# Nanobody Substitutions Against Ribosomal Protein uS15

The target was small ribosomal subunit protein uS15 from Chlorobaculum tepidum: MGLTKEHKTEIITKFGDSATDTGKAEVQVALFTRRITDLTGHLQQHPKDKHSRRGLLMLVGKRKRVLNYLKKVDIERYRKVLADLDLRK

The starting nanobody, numbered sequentially along its chain, was: QVQLVESGGGLVQSGDSLRLSCTASGRTFNIVLMGWYRQAPGKRRELVADILGKNIIHYADSVKGRFTISRDNTKDTVYLQMNSLKPEDTAVYYCNAYIDSSARKYWGKGTQVTVSS

Backbone model:
């Protein structure tokens, strides 16, 4: 199940510099996180769906890469997005 | 092992309000998403509202303006304030949560809300 337009807009509004800013790292992390939660729920109902499992693994990897990038370029933005999304250790 | 326990359901009349709560217990580190679904008899379970992280809130169109979701991060608790209830809101309401550290979505057992006309 993909993100609805409303879910994307809500995320962009909270983290973006504008309502259409989909390129900002925090926006990307939030969008990936939303997709991960949805797909995880789907796979718990449909555990043999290999396509969705592959997609979930890709999303987790993409989120990690964006977080690693953000950590390198701006440690304070990195820490804030983790706190805002409850992704801290 | 995470348990979600809902409370606050009941029988009310059209126009009344109810407040649902749901508390997560157990290994609850990294609760990234908390929210509410509902299922009426013979219907599919549908999303009512959820919160991603601290404050990214989404509502179903059918409840916008009437329902308010909120979260107390210090108590691992999510609330649903349901105002101006209609008979169409009658359903079992299920709490859910996604915990990133376990990579799992969890569901409560549900609480019945019945709105009489």
């Amino acid at each position: 199940m993909g993100l609805t337009k409303e879910h994307k807009t809500e995320i962009i509004t909270k983290f973006g510099d504008s309502a259409t800013d989909t390129g900002k790292a925090e926006v990307q992390v939030a969008l990936f996180t939303r997709r991960i939660t949805d797909l995880t729920g789907h796979l718990q109902q449909h555990p043999k769906d290999k396509h969705s499992r592959r997609g979930l693994l890709m999303l987790v990897g993409k989120r990690k890469r964006v977080l690693n990038y953000l950590k390198k370029v701006d440690i304070e933005r990195y820490r804030k997005v983790l706190a805002d999304l409850d992704l801290r250790k | 092992q995470v348990q979600l326990v809902e409370s606050g359901g009941g029988l009310v009349q059209s126009g009344d309000s109810l407040r649902l709560s749901c508390t997560a217990s157990g290994r609850t580190f990294n609760i990234v998403l908390m929210g509410w679904y509902r299922q009426a008899p013979g219907k599919r379970r549908e999303l009512v509202a959820d919160i991603l992280g601290k404050n990214i809130i989404h509502y179903a169109d059918s409840v916008k303006g009437r329902f308010t979701i909120s979260r107390d991060n210090t108590k691992d608790t999510v609330y649903l304030q349901m105002n101006s209830l209609k008979p169409e809101d009658t359903a079992v309401y299920y709490c859910n949560a996604y915990i990133d550290s376990s990579a799992r979505k969890y569901w409560g057992k549900g609480t019945q809300v019945t709105v009489s006309s």

All structures and binding effects described here were computed, not measured.

## Asn30→Glu, Gly53→Thr and Tyr98→Phe

This candidate was a far poorer predicted binder than the starting design, which remained the baseline. In the nanobody's CDR1, Asn30 had hydrogen-bonded to the backbone of target Asp86 and Arg88, while Tyr98 in CDR3 had rested against target Ile36, Thr37 and Thr40. Gly53 in CDR2 had only grazed the target. The candidate could not be placed reliably, leaving the responsible substitution unidentified.

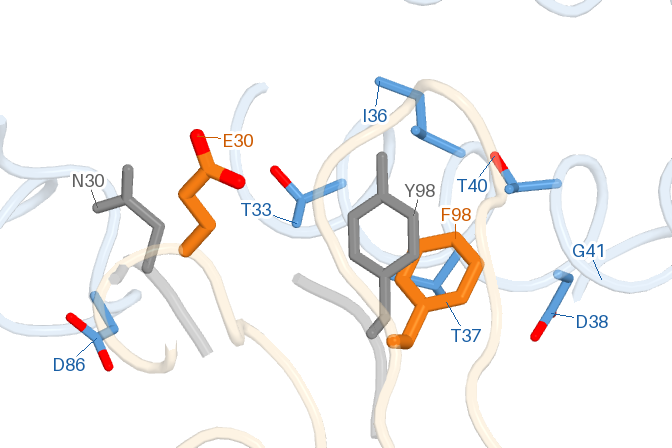
Asn30→Glu and Tyr98→Phe are overlaid on the baseline pose near target Asp86, Thr37 and Thr40, with old side chains gray, new ones orange and target residues blue. Throughout, dashed lines are the polar contacts of just the one model drawn; the text goes by what most predictions agree on, which may be fewer bonds.

## Val32→Ile and Ala103→Met

Together these substitutions were predicted to be severely damaging. Val32 in CDR1 had packed against target Leu87, and Ala103 in CDR3 had brushed target Thr40 and Gln44. Both replacements were larger, so crowding was conceivable, but no dependable pose emerged to show it.

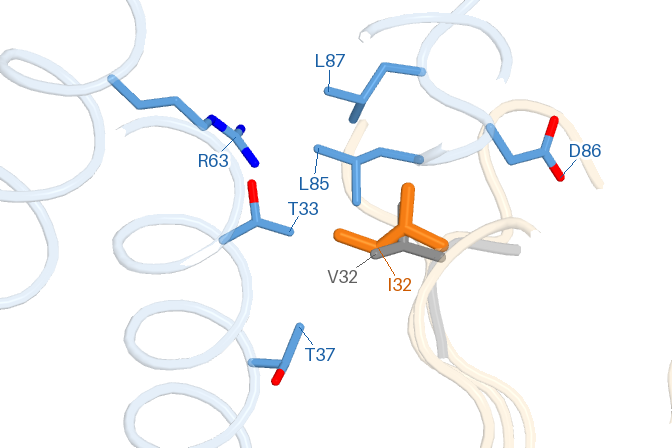
Val32→Ile is shown with target Thr33, Thr37 and Leu87.

## Lys54→Arg, Asp100→Val and Arg104→Asp

The result was a much poorer predicted binder, with no settled orientation. Lys54 in CDR2 had lain against target Asp84, their backbones hydrogen-bonded. In CDR3, Asp100 had formed a salt bridge with target Arg63, which valine could not reproduce, and Arg104 had made only marginal contact. The lost charge pair was one possible cause.

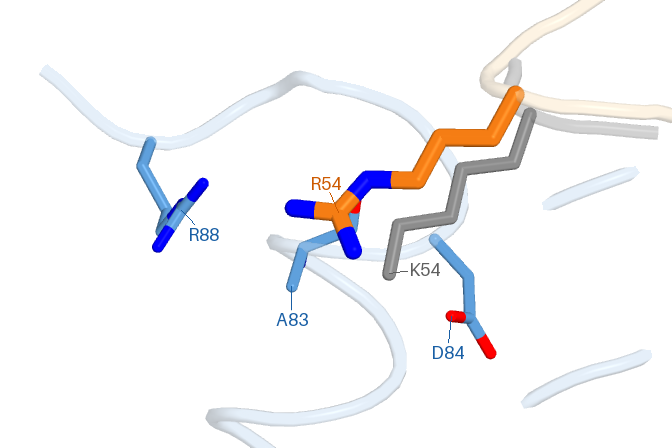
Lys54→Arg is shown with target Ala83, Asp84 and Arg88.

## Leu33→Ala and Asp100→Thr

This pair was predicted to be strongly damaging. Leu33 in CDR1 had packed against target Thr37, whereas alanine made no lasting contact. Thr100 lost the salt bridge to target Arg63 and merely skimmed Leu87. Nanobody Asn30 and Ile56 also lost some packing, suggesting that the disturbance spread across the interface.

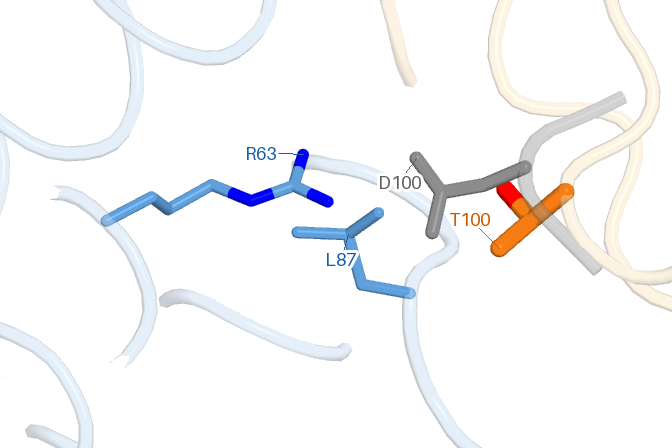
Asp100→Thr is shown with target Arg63 and Leu87.

## Lys54→Asn and Tyr98→His

Predicted binding was far poorer, and the placement was uncertain. Asparagine could in principle have kept the backbone bond to target Asp84, but lacked lysine's length and charge. Histidine offered a smaller, more polar ring to the helical surface at target Ile36, Thr37 and Thr40. Either might have contributed.

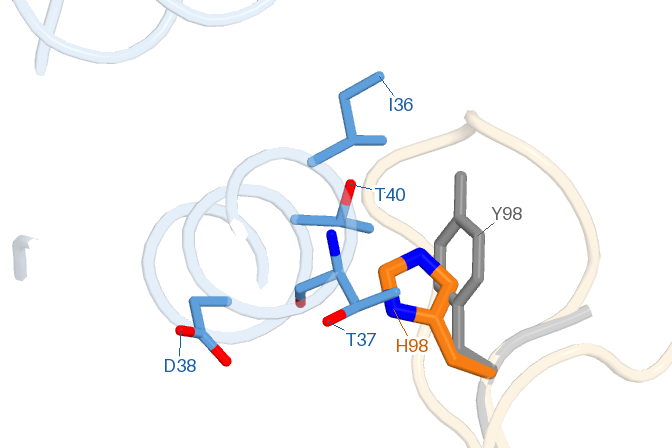
Tyr98→His is overlaid on the baseline pose beside target Ile36, Thr37 and Thr40.

## Phe29→Leu and Lys105→Arg

This candidate was a better predicted binder and became the baseline. Lys105 in CDR3 had packed on target Gly41 and hydrogen-bonded through its backbone to Gln44. Arginine kept both, adding a salt bridge to target Asp38, packing on Thr37, and hydrogen bonds to that threonine's side chain and backbone. Its broad guanidinium group can serve several acceptors at once. Leu29 in CDR1 only brushed target Arg88, where phenylalanine had made no stable contact, so arginine was the likelier contributor, though it was not tested alone.

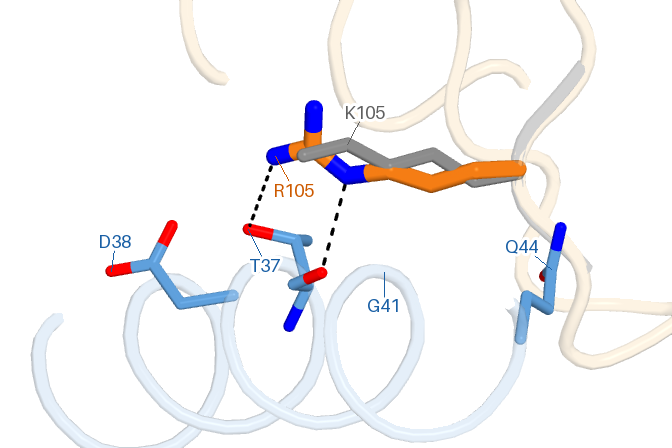
Lys105→Arg is shown with target Thr37, Asp38, Gly41 and Gln44.

## Ile56→Asn and Tyr98→Gln

The two substitutions were predicted to be highly damaging and yielded no credible pose. Ile56 in CDR2 had nestled among target Glu10, Ile11, Lys14 and Phe15, while Tyr98 had covered target Thr37 and Thr40. Polar amides were probably ill-suited to replacing this nonpolar packing.

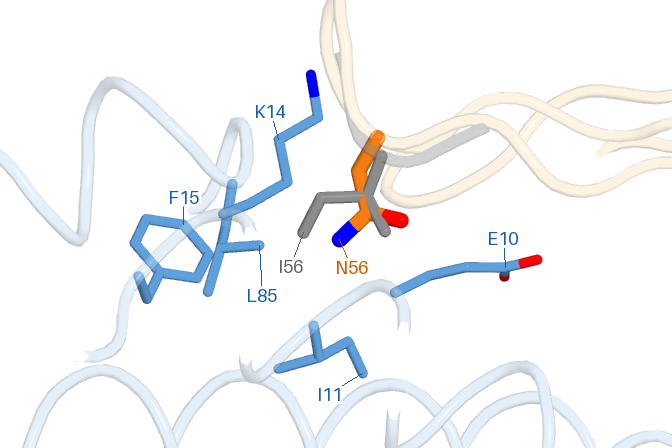
Ile56→Asn is overlaid on the baseline pose among target Glu10, Ile11, Lys14 and Phe15.

## Asn55→Thr and His58→Asn

These CDR2 substitutions were predicted to be tolerated, with no clear gain, and the baseline was kept. His58 had packed on target Glu6, His7 and Glu10 and hydrogen-bonded to Glu10; asparagine retained only the His7 packing. Thr55, like its predecessor, made only glancing contact, and nanobody Ile56 lost its packing on Glu10. The contacts did not explain why these losses cost so little.

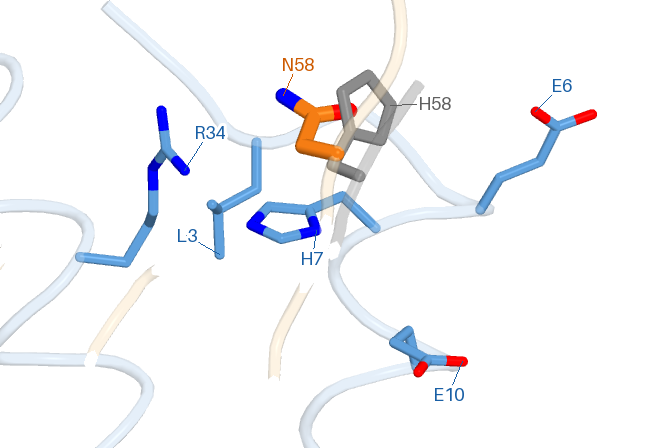
His58→Asn is shown with target Glu6, His7 and Glu10.

## Leu52→Ala and Ile56→Val

Shortening both CDR2 side chains gave a far poorer predicted binder that could not be positioned with confidence. Leu52 had packed against target Ile11, Arg34 and Leu85, and Ile56 had shared Ile11 with it. Both replacements were still nonpolar, suggesting that this patch needed sufficient volume as well.

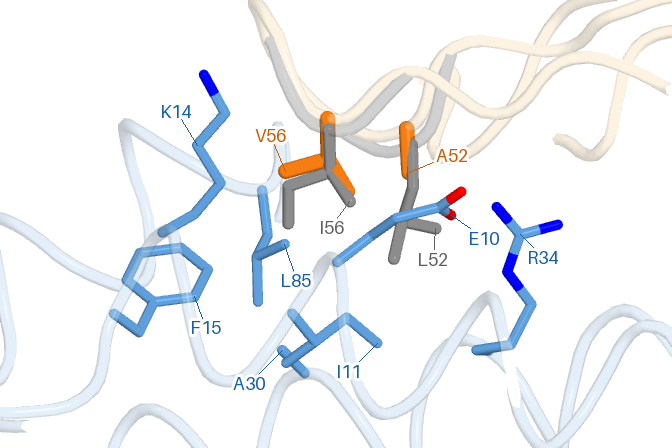
Leu52→Ala and Ile56→Val are overlaid on the baseline pose near target Ile11, Phe15, Arg34 and Leu85.

## Asn30→Met and Asp50→Trp

This combination was predicted to be severely damaging. Methionine lacked the amide with which Asn30 had bonded to the backbone of target Asp86 and Arg88. Tryptophan put a bulky neutral ring where Asp50 in CDR2 had paired with target Arg34. Without a reliable pose, lost polar contacts could not be distinguished from crowding.

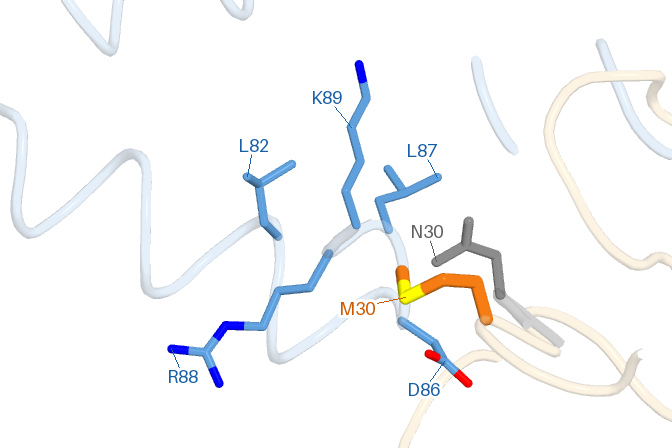
Asn30→Met is overlaid on the baseline pose beside target Asp86, Leu87 and Arg88.

## Leu33→His, Leu52→Ser and Tyr98→Phe

A much poorer predicted binder resulted, with its orientation unresolved. Polar side chains replaced the leucines that had packed on target Thr37 and on target Ile11, Arg34 and Leu85, plausibly weakening hydrophobic contact. Phe98 retained a ring but lacked the hydroxyl, whose importance remained unknown.

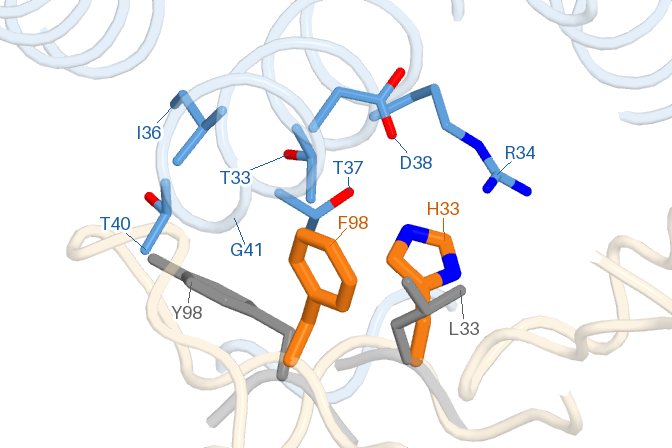
Leu33→His and Tyr98→Phe are overlaid on the baseline pose near target Arg34, Thr37 and Thr40.

## Ile31→Arg and Asp50→Glu

These substitutions were predicted to be advantageous and were carried into the baseline. The longer Glu50 kept the salt bridge to target Arg34, packed against it, and reached target His7 with a hydrogen bond and further packing. Arg31 in CDR1 preserved isoleucine's backbone bond to target Asp86. Elsewhere, nanobody Leu33 and Arg104 gained packing, while Asn30 and Ile56 lost some and Arg105 lost its bond to the side chain of target Thr37. Glutamate's reach may have helped, but its effect was not isolated.

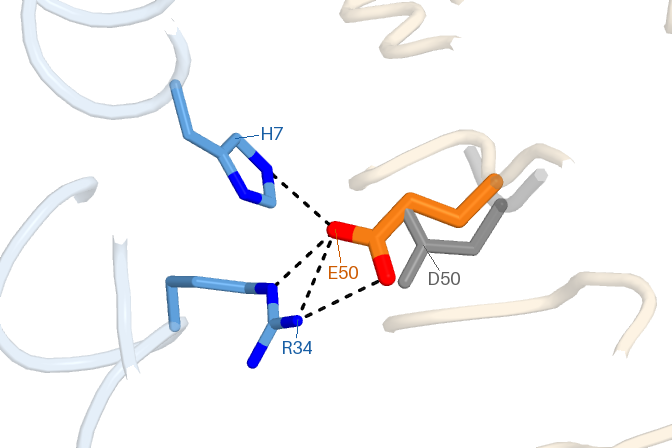
Asp50→Glu is shown with target His7 and Arg34.

## Arg31→Leu, Glu50→Asp and Asp100→Glu

This candidate was a better predicted binder and replaced the baseline. Asp100 had by now been only weakly in contact with target Arg63 and Leu87; glutamate, one methylene longer, made the salt bridge and the packing. Leu31 kept the backbone bond to target Asp86, and nanobody Arg105 regained close contact with target Thr37.

Restoring Asp50 gave up target His7 but kept the Arg34 salt bridge, and nanobody Lys64 lost a salt bridge to target Glu6. The improvement despite these losses suggested that the firmer CDR3 contacts mattered more.

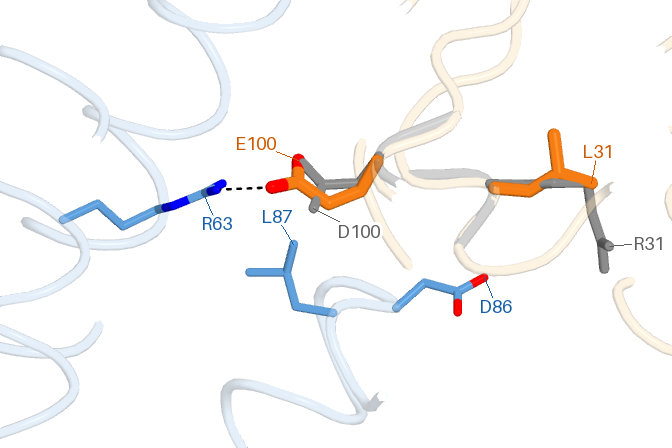
Asp100→Glu and Arg31→Leu are shown with target Arg63, Asp86 and Leu87.

## Leu31→Ile, His58→Asn and Glu100→Asn

The set was predicted to be strongly damaging. Ile31 kept the backbone bond to target Asp86, but Asn58 lost its hydrogen bonds to target His7 and Glu10, and neutral Asn100 only grazed target Arg63 and Leu87. Nanobody Leu33 lost its packing on target Thr37, and Arg105 came near the like-charged target Arg34. Since Ile31 and Asn58 had each been accommodated before, the loss of Glu100 was the leading suspect.

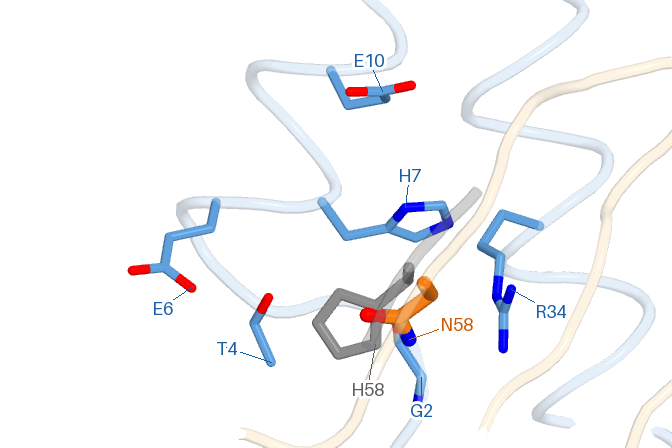
His58→Asn is shown with target His7, Glu10 and Arg34.

## Asn30→Asp, Leu52→Phe and Tyr98→Leu

Predicted binding was much poorer, and no trustworthy pose was found. Aspartate could not donate hydrogen bonds as Asn30 could, and brought negative charge toward target Asp86. Phe52 may have been too bulky beside target Arg34 and Leu85, while Leu98 removed the flat ring over target Thr37 and Thr40. These possibilities could not be separated.

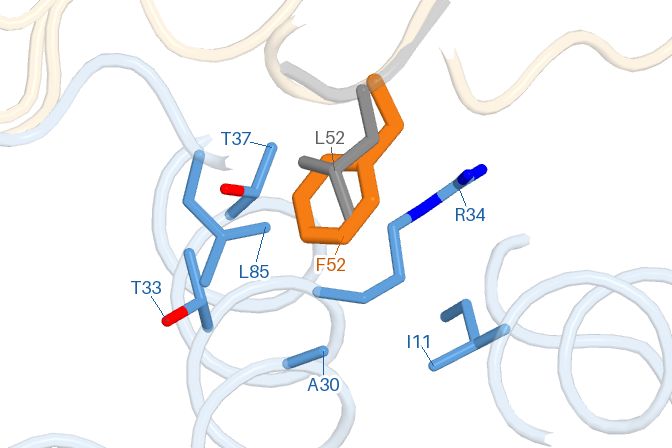
Leu52→Phe is overlaid on the baseline pose near target Ile11, Arg34 and Leu85.

## Val32→Asn, Leu33→Gln and Asp50→Gln

The three amides made a far poorer predicted binder. Asn32 touched the target as lightly as valine had in this baseline. Gln33 exchanged packing on target Thr37 for a hydrogen bond, and Gln50 reduced the salt bridge with target Arg34 to a hydrogen bond. Nanobody Leu31 also lost its backbone bond to target Asp86. The new hydrogen bonds apparently could not replace nonpolar packing and charge pairing.

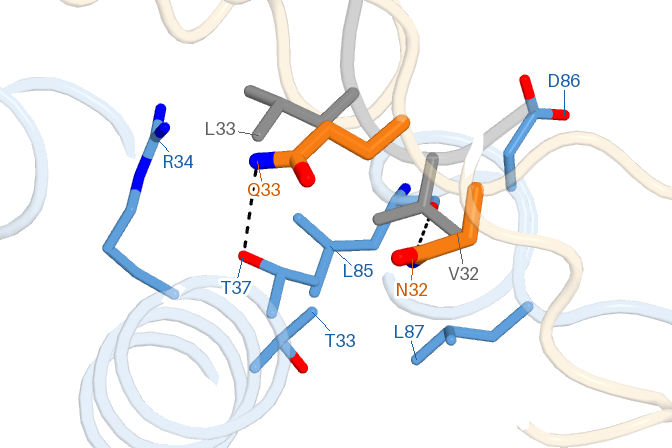
Val32→Asn and Leu33→Gln are shown with target Thr33, Thr37 and Leu87.

## Leu33→Ala and His58→Asn

This pair was predicted to be damaging, so the baseline stood. Ala33 lost contact with target Thr37, and Asn58 kept only its packing on target His7. Salt bridges gained by the framework, from Lys64 to target Glu6 and Arg71 to target Asp86, did not compensate. The decline was smaller than when either substitution had accompanied removal of the acid at nanobody position 100, consistent with an important role for that charge.

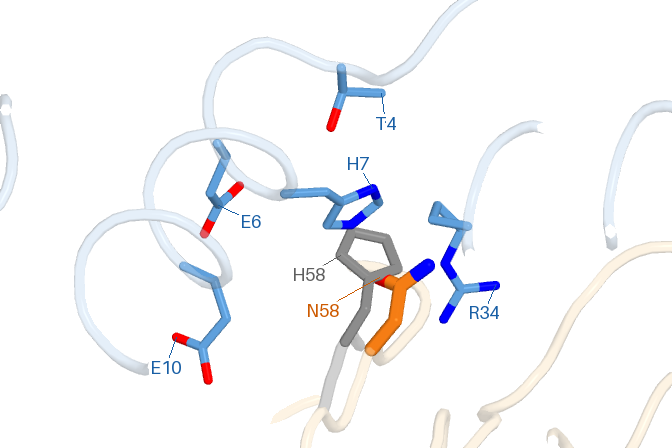
His58→Asn is shown with target Glu6, His7 and Glu10.

## The resulting design

The best design carried Phe29→Leu, Ile31→Leu, Asp100→Glu and Lys105→Arg. It was a far better predicted binder than the starting nanobody, with a confidently modelled interface.

Its sequence was: QVQLVESGGGLVQSGDSLRLSCTASGRTLNLVLMGWYRQAPGKRRELVADILGKNIIHYADSVKGRFTISRDNTKDTVYLQMNSLKPEDTAVYYCNAYIESSARRYWGKGTQVTVSS

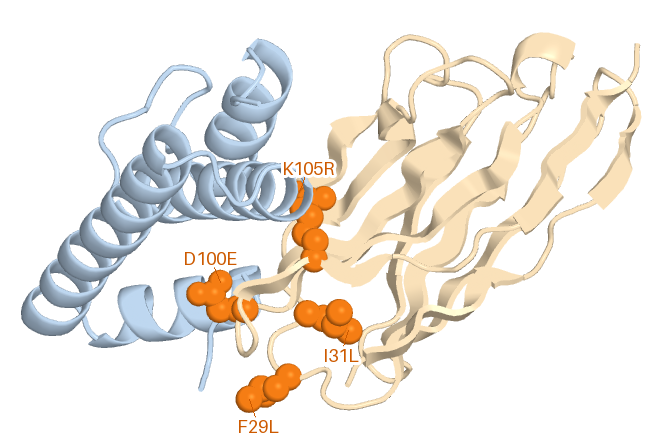
The whole final complex is shown with the target pale blue, the nanobody pale orange and side chains differing from the start as orange spheres.

## What the predictions favored

The predictions favored complementary charges at distinct sites: an acid at nanobody position 100, preferably glutamate, for target Arg63; aspartate or glutamate at 50 for target Arg34; and arginine at 105 for target Asp38 and Thr37.

They also favored well-fitted packing: nanobody Leu33 and Tyr98 over target Thr37, Leu52 against target Arg34 and Leu85, and Ile56 by target Ile11 and Phe15. Along the target's C-terminal stretch, the preferred arrangement kept nanobody Asn30 bonded to the backbone of Asp86 and Arg88, and Lys54 paired with Asp84. Position 31 bonded through its backbone and accepted varied side chains, while His58 appeared replaceable in at least one setting.

The changes to avoid were neutralizing either acid, shrinking the packing residues or making them polar, and replacing Asn30. Added bulk at 32 or 52 and any replacement of Lys54 or Tyr98 also accompanied poor predictions. Because every candidate combined substitutions, these preferences for individual positions remained inferences.